Redesigning a nanobody against a bacterial nucleotidyltransferase domain

A phenylalanine projects from a helix of the target, a bacterial nucleotidyltransferase domain-containing protein, and the starting nanobody surrounds it with both loop and framework side chains. The structures here are computed, and each outcome reflects a prediction about the interface, not a measured affinity.

Target sequence: MNIAKSKIKRRKSSVFRYKVIRKIRERISEYRPDKVYLFGSYARGEADELSDIDLVVIKETGEAFFDRIRHILKILDLNRAVDVLVYTPLEFQEMLQRENAFAEMILEEGILIYGR

Starting nanobody: QVQLVESGGGSVQAGGSLRLSCAASGVTSILNHMGWFRQAPGKQREFVAAIHLRPGPPYYADSVKGRFTITRDNAKNTMYLQMDSLKPEDTAVYYCNAVHITSSSEMVDYWGQGTQVTVSS

Numbering runs sequentially along each chain, not by an antibody scheme, and every edit is to the nanobody. The phenylalanine is target Phe66, which forms a hydrophobic patch with Phe65, Ile69 and Leu73. The site also includes a loop from Leu78 to Ala81 and a strand carrying Asp83 and Leu85.

1. The first candidate makes S103N and S105Y in CDR3, where both serines hydrogen-bond to the backbone of target Arg80, and Ser105 also to that of target Leu78. The result is a large predicted loss. Asn103 loses its backbone bond, while Tyr105 keeps a bond to Arg80 and spreads over target Leu73, Val82 and residues between them. The ring may crowd out binder Met107, which loses Leu73, although neither edit is tested alone.

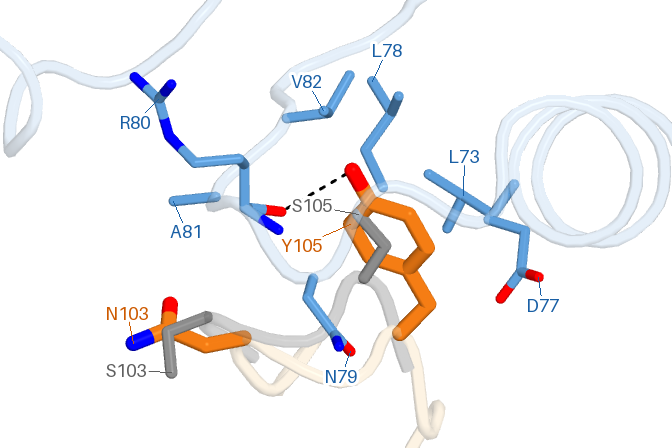
S105Y and S103N are shown beside target Leu73 and Asp77 to Val82, with old side chains gray, new ones orange and target residues blue. Throughout, dashed lines are the polar contacts of just the one model drawn; the text follows the consensus of the predictions, so the two can differ.

2. P57I and Y59K in CDR2 accompany S105Y. Pro57 rests on target Met95 and Phe102, Tyr59 contacts target Phe65 and hydrogen-bonds to Arg68 and Glu91, and Ser105 holds the target loop. These edits are predicted to impair binding severely, and no reliable binding geometry emerges. Tyr105, shared with the previous candidate, is a plausible but unproven cause.

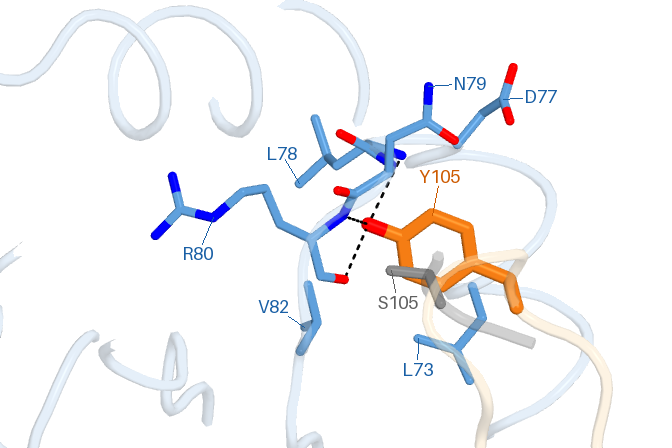
S105Y is shown with target Leu73, Leu78, Arg80 and Val82.

3. G56L, T102N and S103G come next. Gly56 grazes target Phe102, Thr102 grazes target Arg80 and Ala81, and Ser103 pairs with the Arg80 backbone. Predicted binding is essentially unchanged, so the starting sequence remains the working design. Leu56 gains packing on Phe102 as binder Pro55 loses it, perhaps an even trade. Gly103 keeps the backbone bond, which needs no side chain.

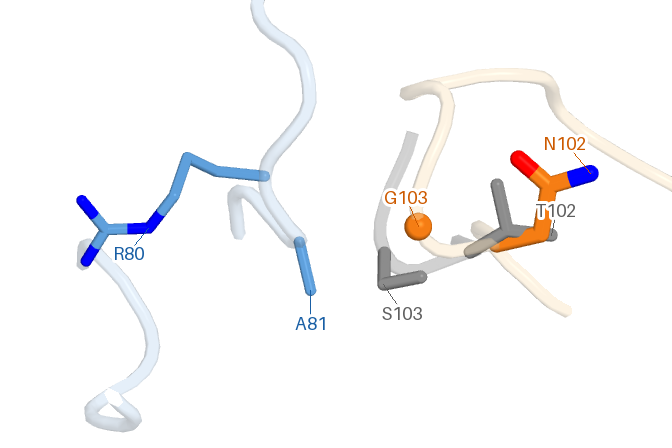
S103G and T102N appear next to target Arg80 and Ala81.

4. M107Q alters a CDR3 methionine that lies against target Phe66, Ile69, Arg70 and Leu73. The modelled interaction gets much weaker, and the nanobody can no longer be placed with confidence. Glutamine is about as long as methionine, so the likely problem is its polar amide, which is costly to bury against a hydrophobic helix face.

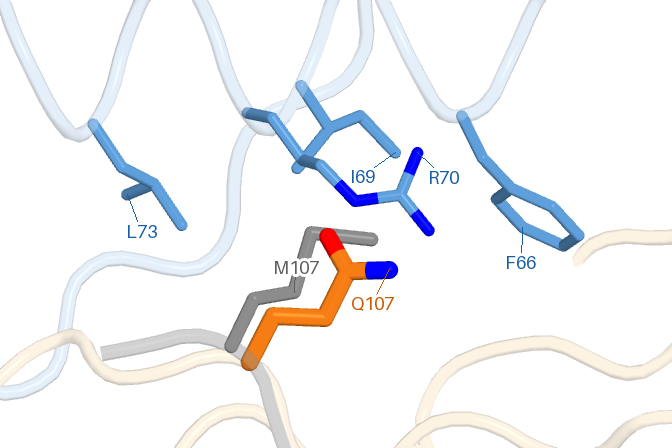
M107Q is shown with target Phe66, Ile69, Arg70 and Leu73.

5. H33G removes a CDR1 ring from target Phe65, Phe66 and Ile69, while P55K replaces a proline touching target Phe102. The pair is expected to reduce affinity. Lys55 forms salt bridges with target Asp54 and Asp83, but Gly33 hardly reaches Phe66, and binder Phe37 and Phe47 lose it too. The lost hydrophobic packing probably outweighs the new charge pairs.

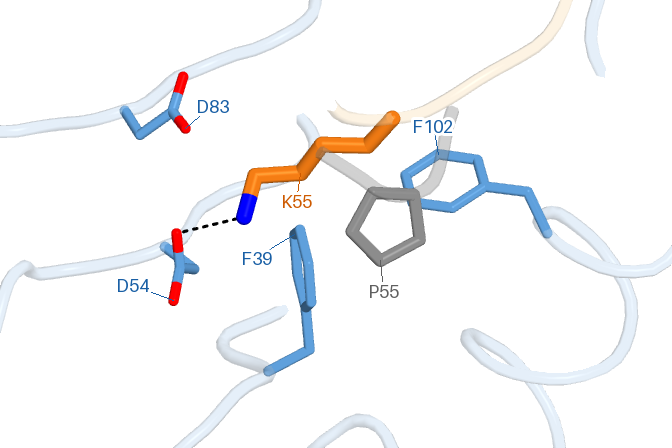
P55K appears among target Phe39, Asp54, Asp83 and Phe102.

6. H33F changes the same histidine on the hydrophobic patch, and S103P replaces the serine paired with target Arg80. This candidate is predicted to stabilize the complex and becomes the working design. Phe33 keeps the histidine's partners and adds target Leu85, while Pro103 preserves the backbone bond. A nonpolar ring may suit the patch better, and proline may stiffen CDR3, but their contributions cannot be separated.

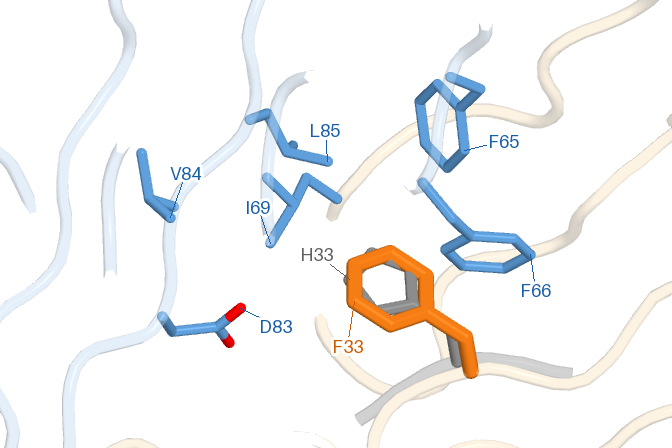
H33F is shown with target Phe65, Phe66, Ile69 and Leu85.

7. R54Y, P57D and I101S are tried together. Arg54 now forms salt bridges with target Asp52 and Asp54, Pro57 touches target Phe102, and Ile101 meets target Leu73. A large predicted loss follows, with no dependable model of the contacts. Removing a positive charge near aspartates while making hydrophobic positions polar probably sacrifices too much at once.

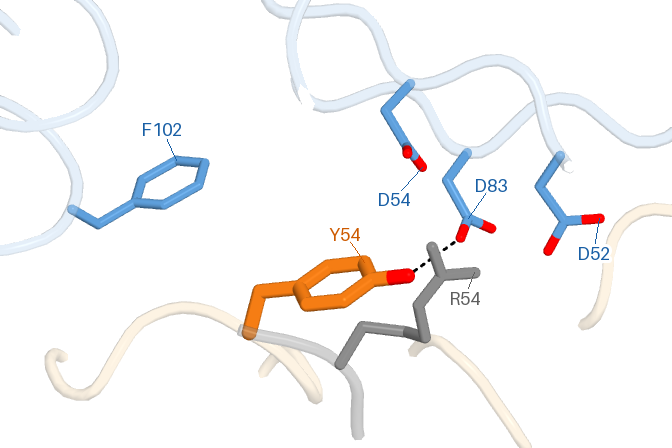
R54Y appears with target Asp52, Asp54, Asp83 and Phe102.

8. A50W and V99W enlarge residues that both touch target Phe66, with Ala50 also meeting target Phe65. The edits are predicted to destabilize the complex greatly, leaving its arrangement uncertain. These small side chains probably leave room for the target's rings, and tryptophan at either position could fill that space.

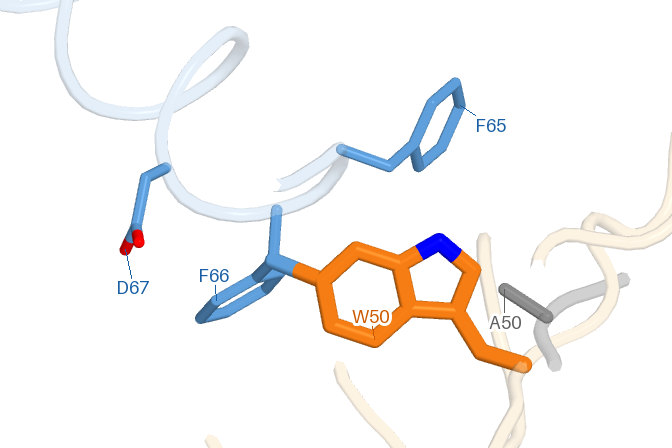
A50W is shown beside target Phe65, Phe66 and Asp67.

9. P57V changes the proline on target Phe102, and M107W the methionine spanning the target helix from Phe66 to Leu73. The modelled interaction holds about level, and neither edit is kept. Val57 still meets Phe102, while Trp107 retains target Phe66, Ile69 and Arg70 but not Leu73. Set beside M107Q, this suggests that hydrophobic character matters more than exact shape at binder position 107.

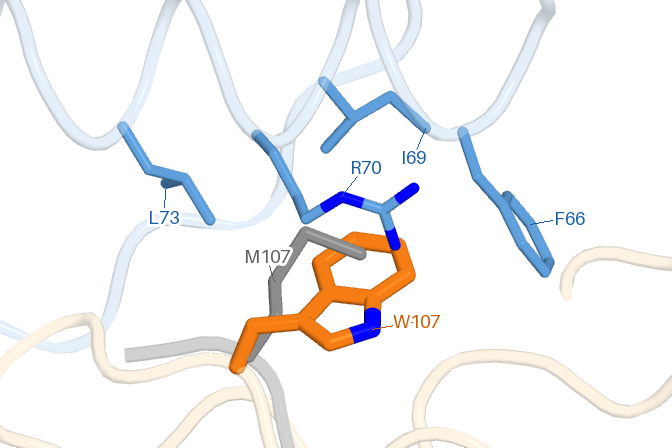
M107W appears against target Phe66, Ile69, Arg70 and Leu73.

10. This candidate combines I30R, S104R and S105G. Ile30 has no steady target contact, Ser104 brushes target Leu78 and Asn79, and Ser105 hydrogen-bonds to the target backbone at Leu78 and Arg80. The combination is expected to enhance affinity and is carried forward. Gly105 pairs backbone to backbone with Arg80, while neither new arginine makes a firm contact. Glycine may ease the fit against the loop, but the contacts do not clearly explain the gain.

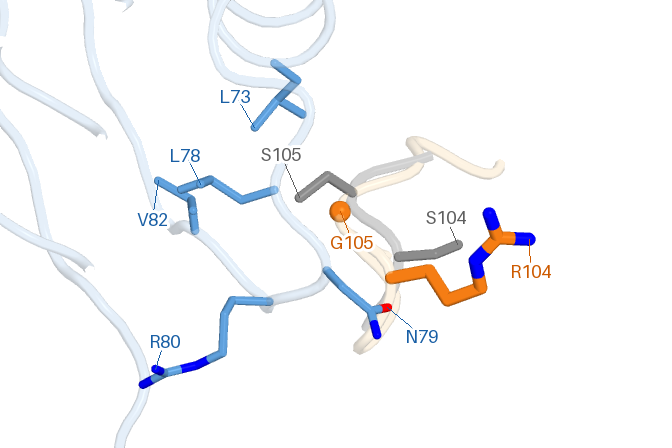
S105G and S104R are shown near target Leu78, Asn79 and Arg80.

11. R54Y, Y59D and N97K each alter charge. Arg54 pairs with target Asp52, Tyr59 engages target Phe65, Arg68 and Glu91, and Asn97 just reaches target Phe66. The modelled interaction becomes far weaker. Tyr54 finds target Phe39, Asp54, Asp83 and Phe102, but Asp59 sits near target Glu91 and Lys97 near target Arg70. Uncompensated repulsion between like charges is a likely contributor, along with the lost salt bridge.

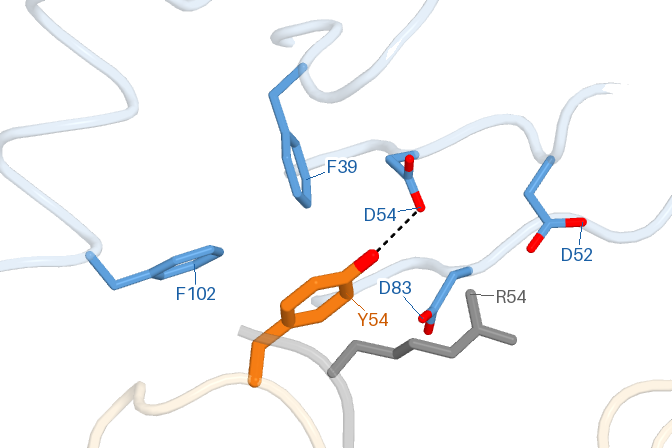
R54Y is shown among target Phe39, Asp52, Asp54, Asp83 and Phe102.

12. P103N replaces a proline whose backbone bonds to target Arg80 and Ala81, and R104N an arginine that skims target Asn79 and Arg80. Expected affinity stays about the same, and the working design stands. Asn103 keeps the Arg80 bond, and Asn104 remains peripheral. Asparagine can therefore be accommodated at position 103, which casts further suspicion on Tyr105 in the first candidate.

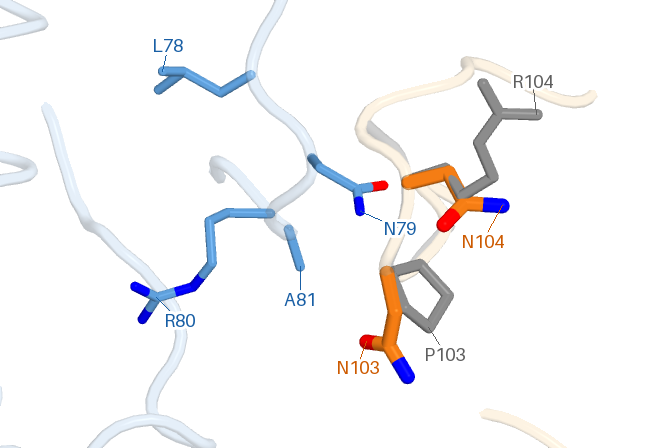
P103N and R104N appear along target Leu78 to Ala81.

13. R104K alone edits the arginine lying lightly against target Asn79 and Arg80. There is no appreciable predicted change, and the edit is not retained. Lysine makes the same glancing contacts, suggesting that this side chain contributes little directly.

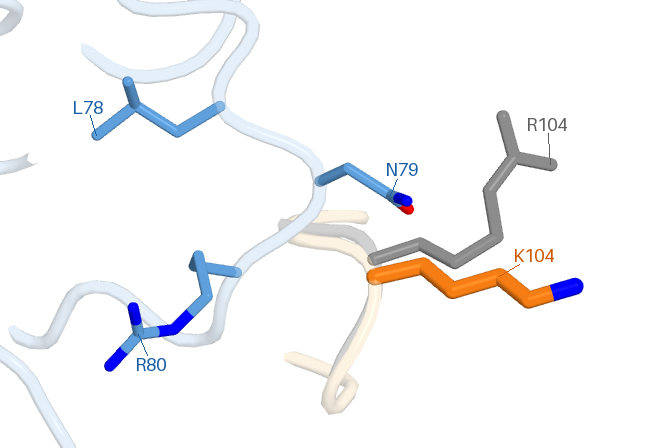
R104K is shown with target Leu78, Asn79 and Arg80.

14. N32Q lengthens a CDR1 residue in faint contact with target Asp83, and G105D replaces the glycine paired with target Arg80. Together they are predicted to impair binding. Gln32 remains marginal. Asp105 touches target Leu73 and bonds to the backbone of Leu78 and Asn79 instead of Arg80, while binder Pro103 loses its bond to target Ala81. Disturbed backbone pairing seems the likelier cause.

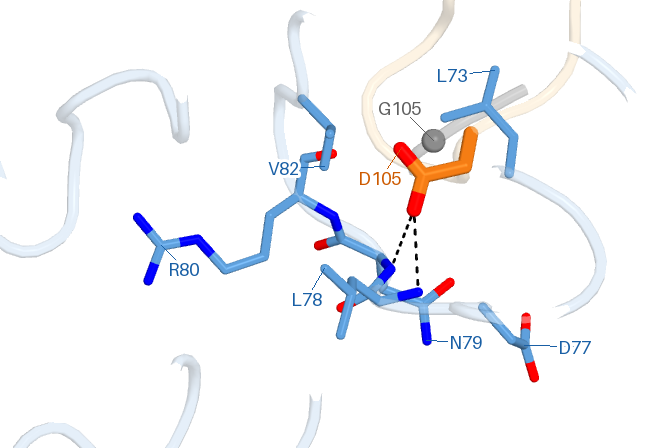
G105D appears beside target Leu73, Leu78, Asn79 and Arg80.

15. P55Y replaces a CDR2 proline that now only grazes target Phe39 and Phe102. This single edit brings a predicted gain and enters the working design. Tyr55 packs against both rings, probably covering aromatic surface that proline is too short to reach. Elsewhere, binder Asn32 gains a hydrogen bond to target Asp83, binder Pro57 shifts from Phe102 to target Asn100, and binder Pro103 loses its bond to target Arg80.

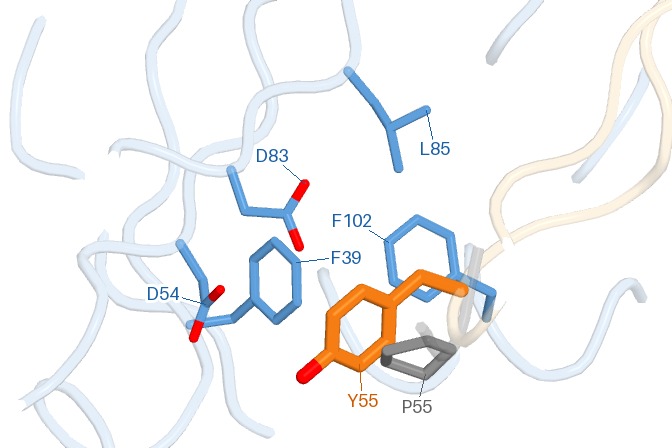
P55Y is shown with target Phe39, Asp83, Leu85 and Phe102.

16. Y59K and N97L revisit the tyrosine engaging target Phe65, Arg68 and Glu91 and the asparagine at the edge of target Phe66. Predicted binding is comparable, so the working design is unchanged. Lys59 keeps Phe65 and forms a salt bridge with Glu91, and Leu97 rests on Phe66. Repulsion from Arg68 and the loss of target Leu85 by binder Phe33 may offset those additions.

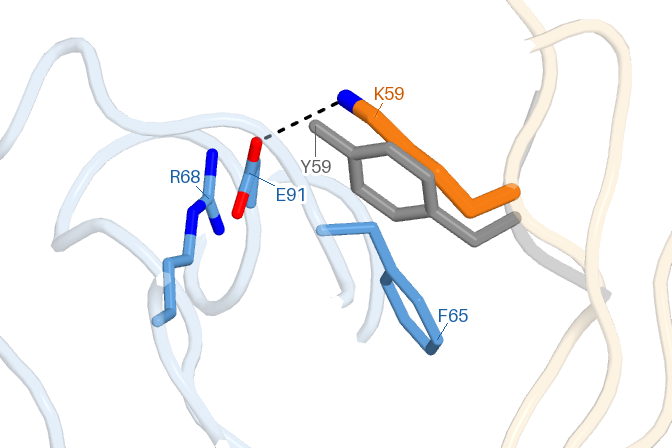
Y59K appears with target Phe65, Arg68 and Glu91.

17. P57A trims the proline now lying on target Met95 and Asn100. The prediction is effectively a tie, and proline stays. Ala57 contacts target Phe102 instead. As with valine earlier, a small nonpolar side chain seems sufficient here.

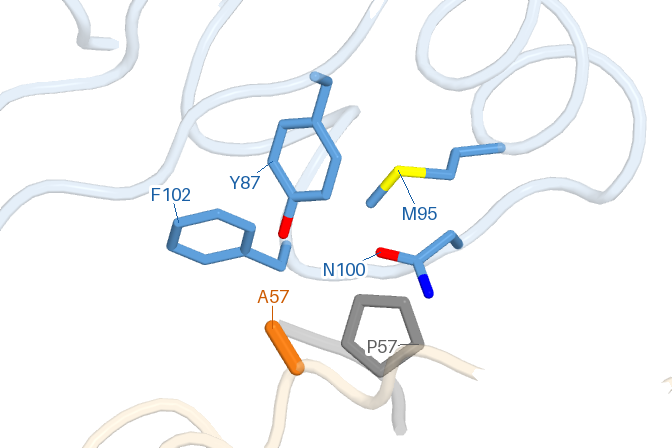
P57A is shown near target Tyr87, Met95, Asn100 and Phe102.

18. H52Y, I101Y and P103Y introduce tyrosines. His52 hydrogen-bonds to target Asp83 and touches Leu85, Ile101 sits on target Leu73 and Val82, and Pro103 pairs with target Ala81. The set is expected to reduce affinity sharply. Tyr52 keeps the histidine's contacts, Tyr101 adds target Ile69 and Asp83, and Tyr103 pairs with target Arg80, while binder Gly105 loses its bond there. The extra bulk may push CDR3 out of register, though no single edit can be blamed.

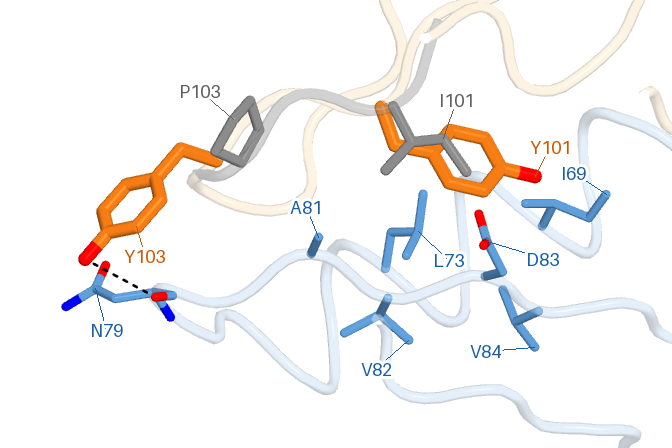
I101Y and P103Y appear with target Ile69, Leu73, Asn79, Ala81, Val82 and Asp83.

The best design overall is candidate 15, carrying I30R, H33F, P55Y, S103P, S104R and S105G. Its interface is modelled with confidence and represents a large predicted gain over the start.

Final nanobody: QVQLVESGGGSVQAGGSLRLSCAASGVTSRLNFMGWFRQAPGKQREFVAAIHLRYGPPYYADSVKGRFTITRDNAKNTMYLQMDSLKPEDTAVYYCNAVHITPRGEMVDYWGQGTQVTVSS

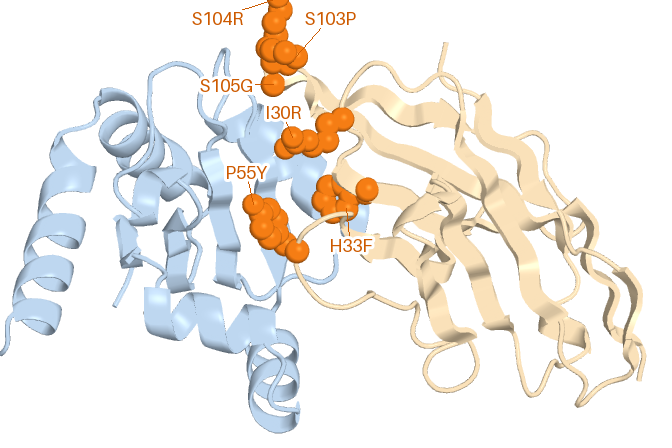
The final complex shows the target in pale blue and the nanobody in pale orange, with side chains that differ from the start as orange spheres.

The predictions favor a hydrophobic cradle for target Phe65, Phe66 and Ile69. On the binder, this means phenylalanine at 33 beside framework Phe37 and Phe47, small side chains at 50 and 99, and a sizeable nonpolar one at 107. Binder Ile101 extends the surface to target Leu73 and Val82, and tyrosine at 55, the only gain isolated by a single edit, covers target Phe39 and Phe102.

The target loop is held through backbone hydrogen bonds, with glycine at binder position 105 in the best design and more latitude at 103 and 104. Binder position 57 accepts several small nonpolar residues. Polar contacts complete the interface: binder Asn32 and His52 with target Asp83, binder Tyr59 with target Arg68 and Glu91, and binder Asp109 with target Arg70.

The predictions disfavor a polar amide at binder position 107. Less certainly, because the edits come in groups, they also argue against glycine at 33, tryptophans at 50 and 99, serine or tyrosine at 101, tyrosine at 54, tyrosine or aspartate at 105, and like charges brought together without a compensating salt bridge.